The target is flavodoxin from Pediococcus.

Target sequence: MEIAYFTHAEDGNTEILMRKIAGQLNLPTNRIIPKKPYPISYEALVERAKDEHEHSIFPEASINHEISDDVLILGTPIWFDELPNVVKRFLKEQLVAPRVIYPFCTSEGSGLGNSINELKAIFPDTEIKLGLAVQGSKVDKADQAVANWLEQLNLI

Starting minibinder sequence: MRYRFVLRGDGYSFATVVDDIDEEEAEEVGRELFREFAKLLGYDPDDLDFDSEDIQIDIERLDR

Backbone model:
């Protein structure tokens, strides 16, 4: 199994949560990287994300290493109750669907939002395992929550 | 049938989709997820009532 994730910034909440998951599983990580980097300022990030959502703009992304495992731990923030459009496009462009996805995300309060339905629509034959969402203000203290989630999945 | 389960509390959430179960099986999955999520939040699941404001659970049938 391998971890693939999108974060708008290297010090963002999804990066922090990803590092806790990867550390407990002792797994390498693989970042989905937008071709045009997102702004660092929160206000500019929200403006760009809102523009993408409202105008159906799906930016291009690459990934550091080709995804080669059929069991994927997939990490992303949730924007406007959905997967970011850059993540939707990246996933739709994958030629081979994973067999299993373990989703995790960060949000300001929407939880996983509609992302489970969106993942199932993109990959209708993929098994979507129990997903974890963590509010951004909780990520620094989420070690026990991550451990409980991974134990429920029988991954530790 | 296909069901979506969403649980929320204290800044955390569990969610999943389970295929090929009936309504009775979906209720059982929901109860098990409630117990596991209660433990994640630091409760003893035997002490927490299903109508507690601490945990919100939503079970939705998707394939109609």
């Amino acid at each position: 199994m391998e971890i693939a994730y999108f974060t708008h910034a290297e010090d963002g909440n999804t990066e922090i949560l990803m590092r806790k998951i990867a550390g407990q599983l002792n797994l390498p990580t693989n970042r989905i990287i937008p071709k045009k980097p997102y702004p660092i300022s929160y206000e500019a990030l929200v403006e760009r994300a809102k523009d993408e959502h409202e105008h159906s703009i799906f930016p291009e992304a690459s990934i550091n290493h080709e995804i080669s495992d059929d069991v994927l731990i997939l990490g992303t923030p949730i924007w406007f109750d959905e997967l970011p459009n850059v993540v939707k496009r990246f996933l739709k462009e994958q030629l081979v669907a994973p067999r299993v996805i373990y989703p995790f995300c960060t949000s300001e309060g929407s939880g996983l939002g509609n992302s489970i339905n969106e993942l199932k629509a993109i990959f209708p034959d993929t098994e979507i395992k129990l997903g974890l969402a963590v509010q951004g203000s909780k990520v620094d203290k989420a070690d026990q929550a991550v451990a409980n989630w991974l134990e429920q999945l029988n991954l530790i | 049938m296909r069901y979506r389960f969403v649980l929320r509390g204290d800044g955390y959430s569990f969610a999943t989709v389970v295929d090929d179960i009936d309504e009775e099986e979906a209720e059982e999955v929901g109860r098990e997820l409630f117990r596991e999520f209660a433990k994640l939040l630091g409760y003893d699941p035997d002490d927490l009532d299903f109508d507690s404001e601490d945990i919100q659970i939503d079970i939705e049938r998707l394939d109609r």

All structures and outcomes described here come from computation, not from experiment.

The first trial makes V17I in the binder's second strand, where Val17 rests against target Ile116. Predicted binding is stronger than for the starting design, and the variant becomes the running best. Ile17 keeps that contact and also reaches target Asn117, so its extra carbon probably covers more of the target helix.

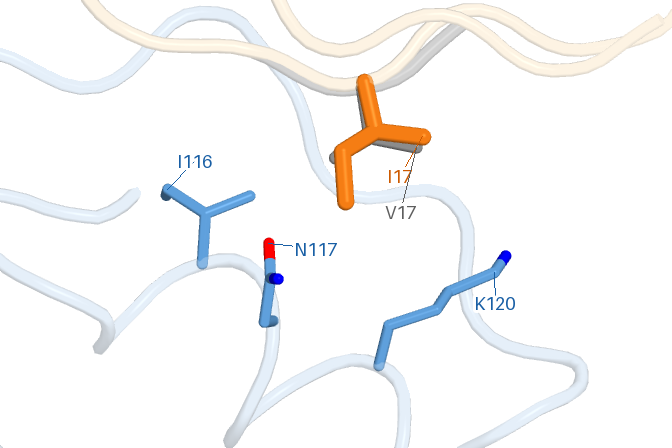
V17I beside target Ile116, Asn117 and Lys120, with the old side chain gray, the new one orange and target residues blue. Here and below, any dashes link polar atoms that lie close in one sampled model; the discussion ignores those that don't recur across predictions.

S13L/I17M changes binder Ser13, whose backbone pairs with that of target Ala133, and the newly placed Ile17. Following these edits, the binder is predicted to bind far more weakly. No reliable pose emerges, and the two effects cannot be separated.

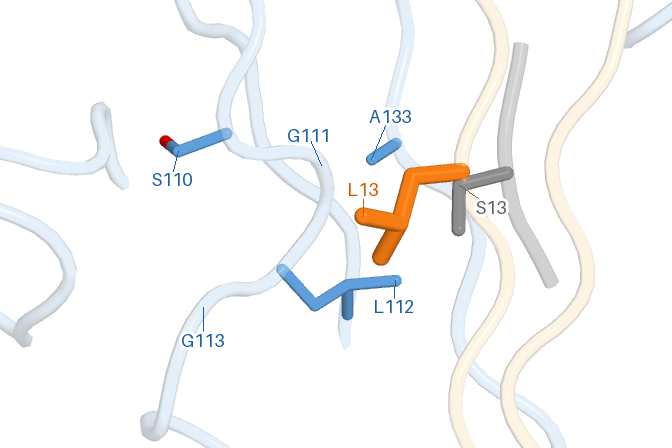
S13L, overlaid on the earlier pose, near target Gly111, Leu112 and Ala133.

S13A/F14M alters Ser13 again, along with binder Phe14, which lies against target Leu130, Leu132 and Trp149. The variant is expected to roughly equal the running best and is not kept. Ala13 preserves the backbone pairing, suggesting that the serine hydroxyl is dispensable. Met14 retains only Leu130, but binder Leu40 gains contacts with target Asn148 and Trp149, which may compensate.

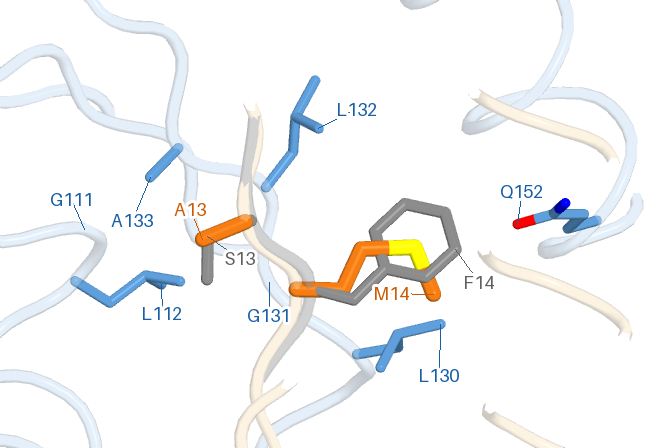
S13A/F14M with target Leu130, Leu132 and Ala133.

S13Y alone places an aromatic ring at the position paired with target Ala133. Modelled binding trails the running best by a wide margin, and the binder's placement is uncertain. A bulky side chain here may keep the two strands from approaching closely enough to pair.

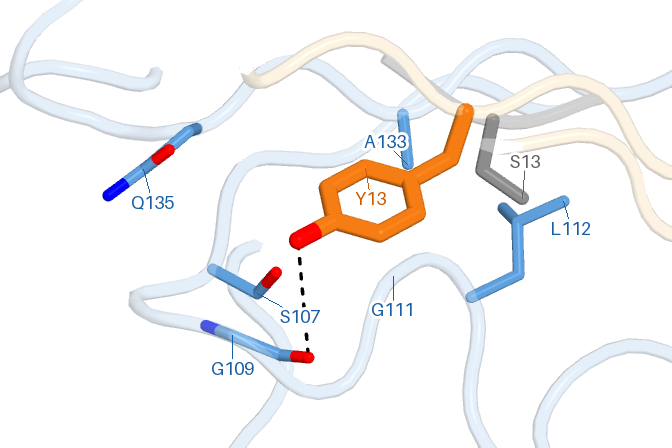
S13Y near target Gly111, Leu112, Ala133 and Gln135.

G11S/L40I edits the binder's loop residue Gly11, backbone-bonded to target Gln135, and its helix residue Leu40, which touches target Ala145 and Asn148. Predicted binding strength is far lower than for the running best, with no dependable pose. The loop may need glycine's backbone freedom, although this trial does not isolate it.

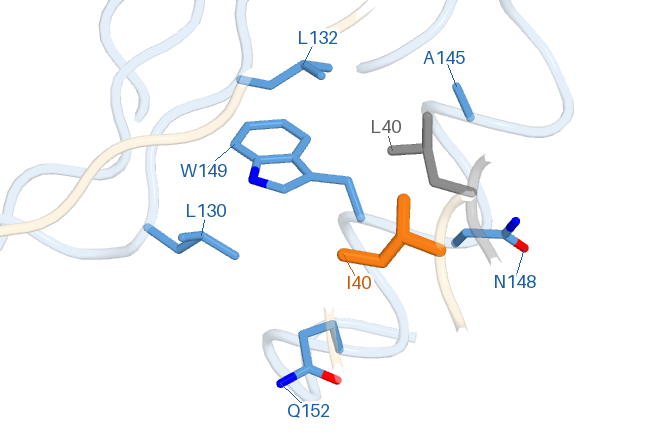
L40I near target Ala145, Asn148 and Trp149.

L62R replaces a binder loop leucine that only grazes target Asn117. After this edit, the binder is modelled as binding far more weakly. It cannot be placed with confidence, a result that so marginal a contact does not explain.

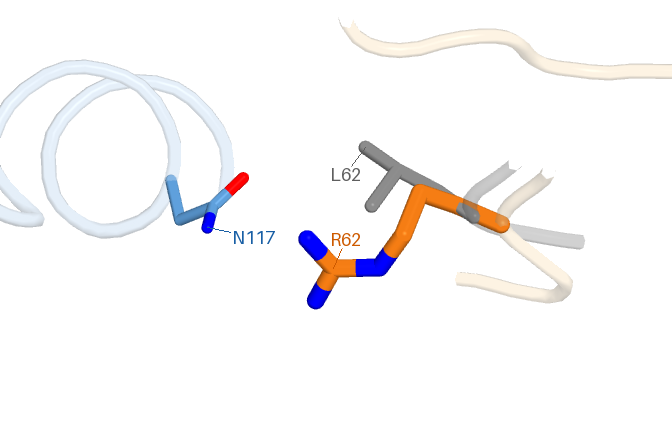
L62R beside target Asn117.

G11M/S13Y changes the binder residues whose backbones bond to target Gln135 and Ala133. The variant is expected to fall far short of the running best. Its pose is unresolved, as with S13Y alone, so little can be learned about Met11.

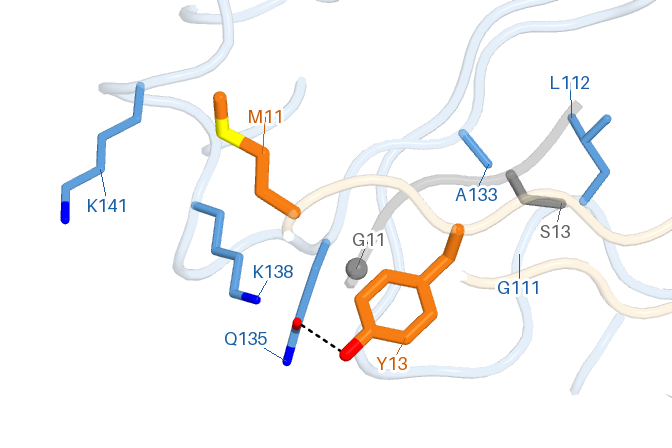
G11M/S13Y with target Ala133, Gln135 and Lys138.

A15V/I17V enlarges binder Ala15, which touches target Leu112 and pairs with the backbone of target Gly131, and undoes the first edit. Computed binding lags far behind the running best. Val15 adds target Ile116, but Val17 gives up target Asn117, and binder Arg2 and Thr16 lose contact with target Lys120 and Ile128, respectively. The reversion probably contributes, and branching close to the backbone at position 15 may also shift the strand.

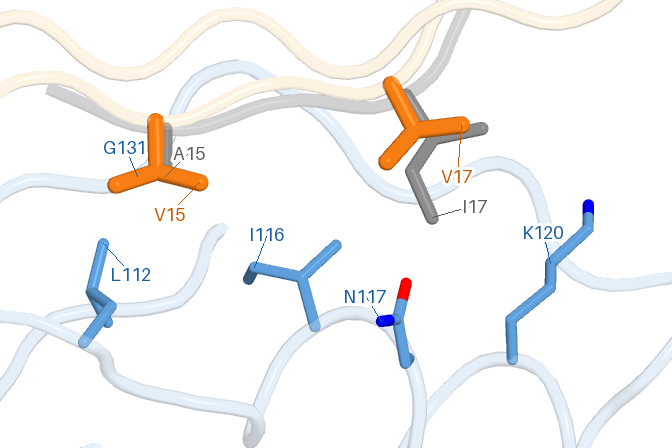
A15V/I17V with target Leu112, Ile116, Asn117 and Gly131.

E36R/L40I changes the binder helix, where Glu36 lies against target Gln152 and Leu40 against target Ala145 and Asn148. Binding strength is predicted to be far below that of the running best. Yet Arg36 adds a hydrogen bond to Gln152 and Ile40 reaches target Trp149, so the contacts do not account for the drop.

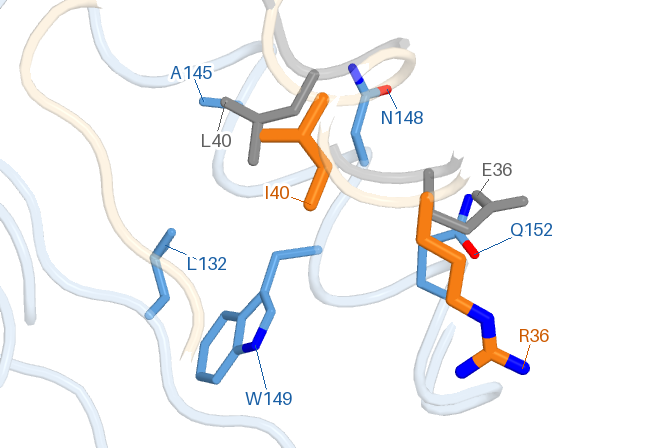
E36R/L40I with target Ala145, Asn148, Trp149 and Gln152.

F14V/A15Q removes the binder ring lying on target Leu130, Leu132 and Trp149, and lengthens the side chain beside target Leu112. Following these edits, the binder is predicted to bind more strongly, and both join the running best. Val14 touches only Leu130, while Gln15 keeps alanine's contacts, reaches target Ile116 and hydrogen-bonds to the backbone of target Gly113. Among other shifts, binder Arg4 bonds to target Asn114 and binder Ile17 reaches target Lys120. The Arg2 and Thr16 contacts lost with A15V/I17V disappear here too, so they seem inessential. Glutamine's slender stem and polar tip plausibly suit this site, but neither edit is tested alone.

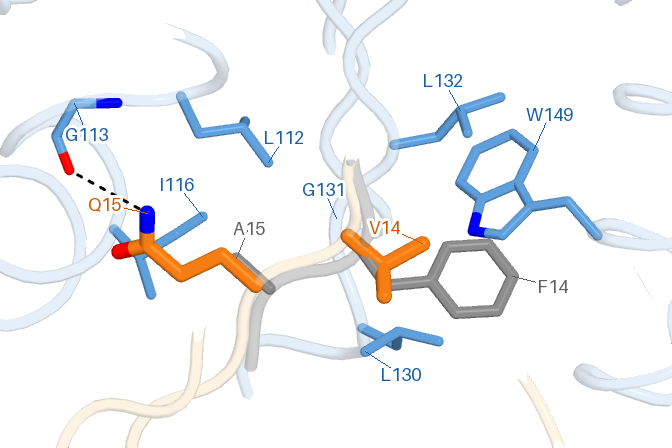
F14V/A15Q with target Leu112, Gly113, Ile116 and Leu130.

Y12F/V14T/K39R edits binder Tyr12, which now sits against target Val134, Ala142 and Ala145; binder Val14, on target Leu130; and binder Lys39, which brushes target Asn148 and Gln152. The variant is expected to about match the running best and is set aside. Phe12 and Thr14 keep the same partners, Arg39 makes a backbone hydrogen bond with Asn148, and binder Asp10 loses one with target Lys138. Similar side-chain shapes probably preserve the fit.

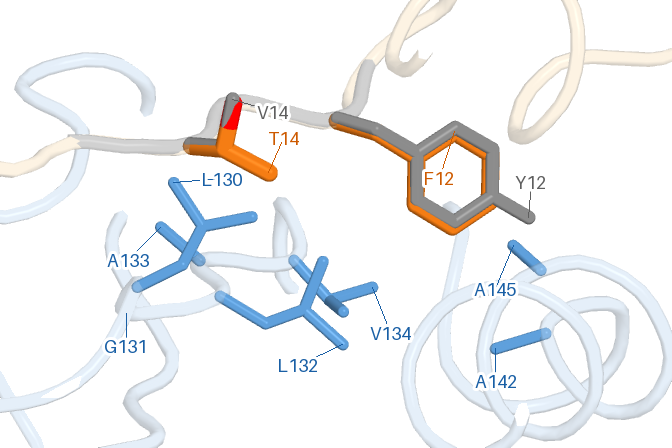
Y12F/V14T with target Leu130, Val134, Ala142 and Ala145.

I17Q/E36H/L40H replaces binder Ile17, on target Ile116, Asn117 and Lys120; binder Glu36, bonded to target Gln152; and binder Leu40, on target Ala145, Asn148 and Trp149. Modelled binding trails that of the running best. Gln17 hydrogen-bonds to Asn117 but leaves Ile116, His36 rests on Gln152, and His40 loses Ala145 and Trp149. Binder Arg8 and Asp10 also lose hydrogen bonds. The more polar side chains at 17 and 40 likely cover these hydrophobic spots less well.

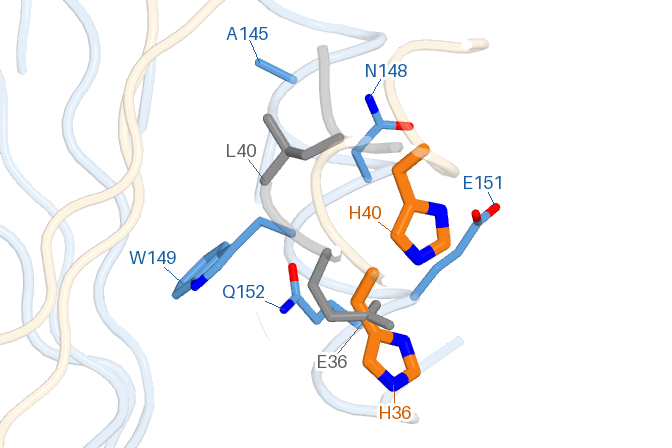
E36H/L40H with target Ala145, Asn148, Trp149 and Gln152.

K39R alone revisits the lysine at the fringe of target Asn148 and Gln152. Predicted binding is about level with the running best, so lysine stays. Arg39 again forms a backbone hydrogen bond with Asn148, which apparently adds little.

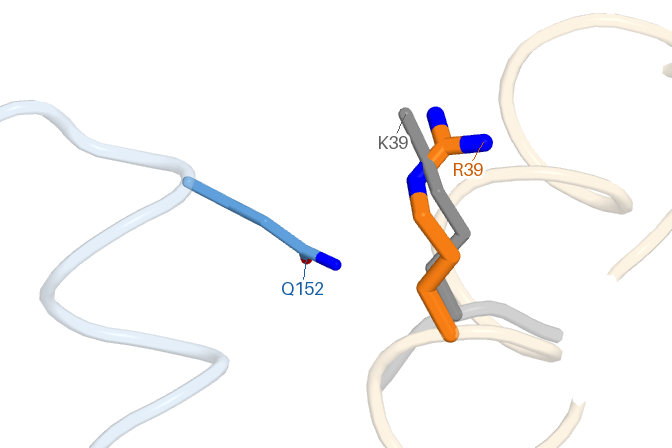
K39R beside target Gln152.

G11Q/S13Y/L40W enlarges the binder residues paired with target Gln135 and Ala133, and the leucine on target Ala145, Asn148 and Trp149. With these edits, computed binding is far weaker. No trustworthy pose is found, and Tyr13 could be enough to cause this, leaving the other edits' effects unknown.

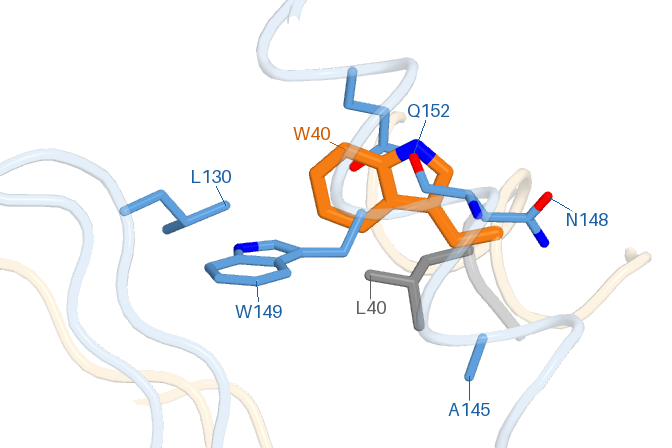
L40W, overlaid on the earlier pose, near target Ala145, Asn148 and Trp149.

Y12F/Y43L/S52P removes the hydroxyl from the ring on target Val134, Ala142 and Ala145, and changes the binder loop residues Tyr43 and Ser52, which have no lasting target contact. The variant is expected to surpass the running best, and replaces it. Phe12 adds packing against target Lys138, while binder Asp10 loses its backbone bond to that residue. Leu43 and Pro52 still make no steady contact. Since Y12F brought no gain in its earlier combination, the loop edits may help indirectly, perhaps by steadying the binder's fold.

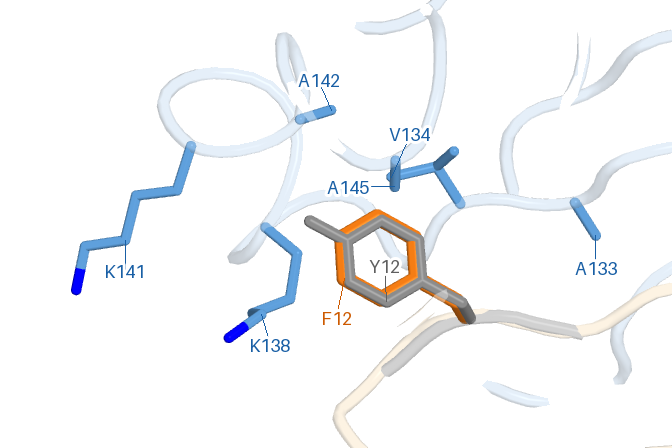
Y12F with target Val134, Lys138, Ala142 and Ala145.

L40I alone reshapes the side chain on target Ala145, Asn148 and Trp149. Predicted binding resembles that of the running best, and leucine is retained. Ile40 keeps these contacts and adds target Gln152, binder Val14 reaches target Leu132, and binder Glu36 loses its backbone bond with Gln152. This tolerance points to G11S and E36R as the likelier causes of the earlier drops, although the surrounding sequence has since changed.

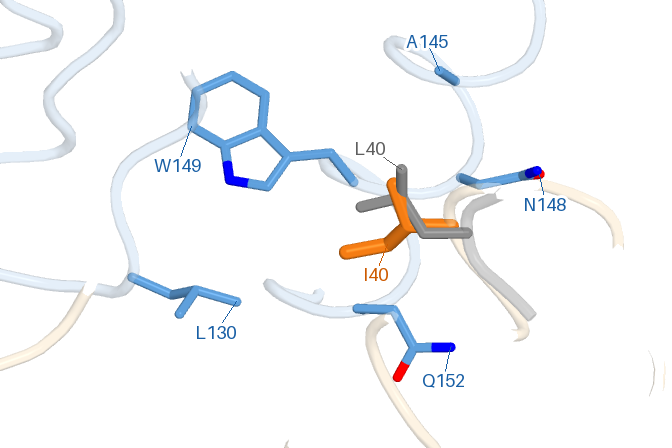
L40I with target Ala145, Asn148, Trp149 and Gln152.

The best design overall carries Y12F/F14V/A15Q/V17I/Y43L/S52P. It is predicted to bind far more strongly than the starting design, through a confidently modelled interface.

Final sequence: MRYRFVLRGDGFSVQTIVDDIDEEEAEEVGRELFREFAKLLGLDPDDLDFDPEDIQIDIERLDR

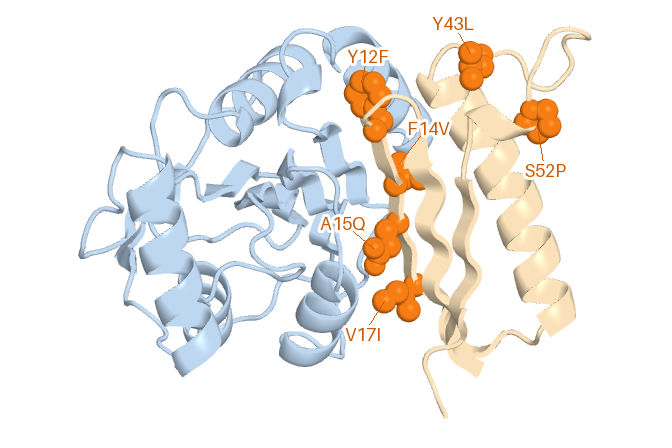
The final complex, with the target pale blue, the binder pale orange and side chains that differ from the start as orange spheres.

The predictions favor a binder whose backbone at positions 11, 13 and 15 pairs with target Gln135, Ala133 and Gly131, with glycine at 11 and a small residue at 13. Along this strand, they favor an aromatic ring at 12 against target Val134, Ala142 and Ala145; glutamine at 15 reaching target Gly113, together with a compact residue at 14 on target Leu130; and isoleucine at 17 over target Ile116 and Asn117. In the binder helix, leucine or isoleucine at 40 covers target Ala145 and Trp149, and 39 accepts lysine or arginine. Binder Asp10 and Asp19 form salt bridges with target Lys138 and Lys120, and binder Arg4 and Arg8 supply hydrogen bonds, though none of these is varied. The predictions disfavor tyrosine at 13 and arginine at 62 and, less certainly because the edits come in combinations, leucine at 13, replacement of Gly11, valine at 15, arginine at 36 and polar residues at 17 and 40.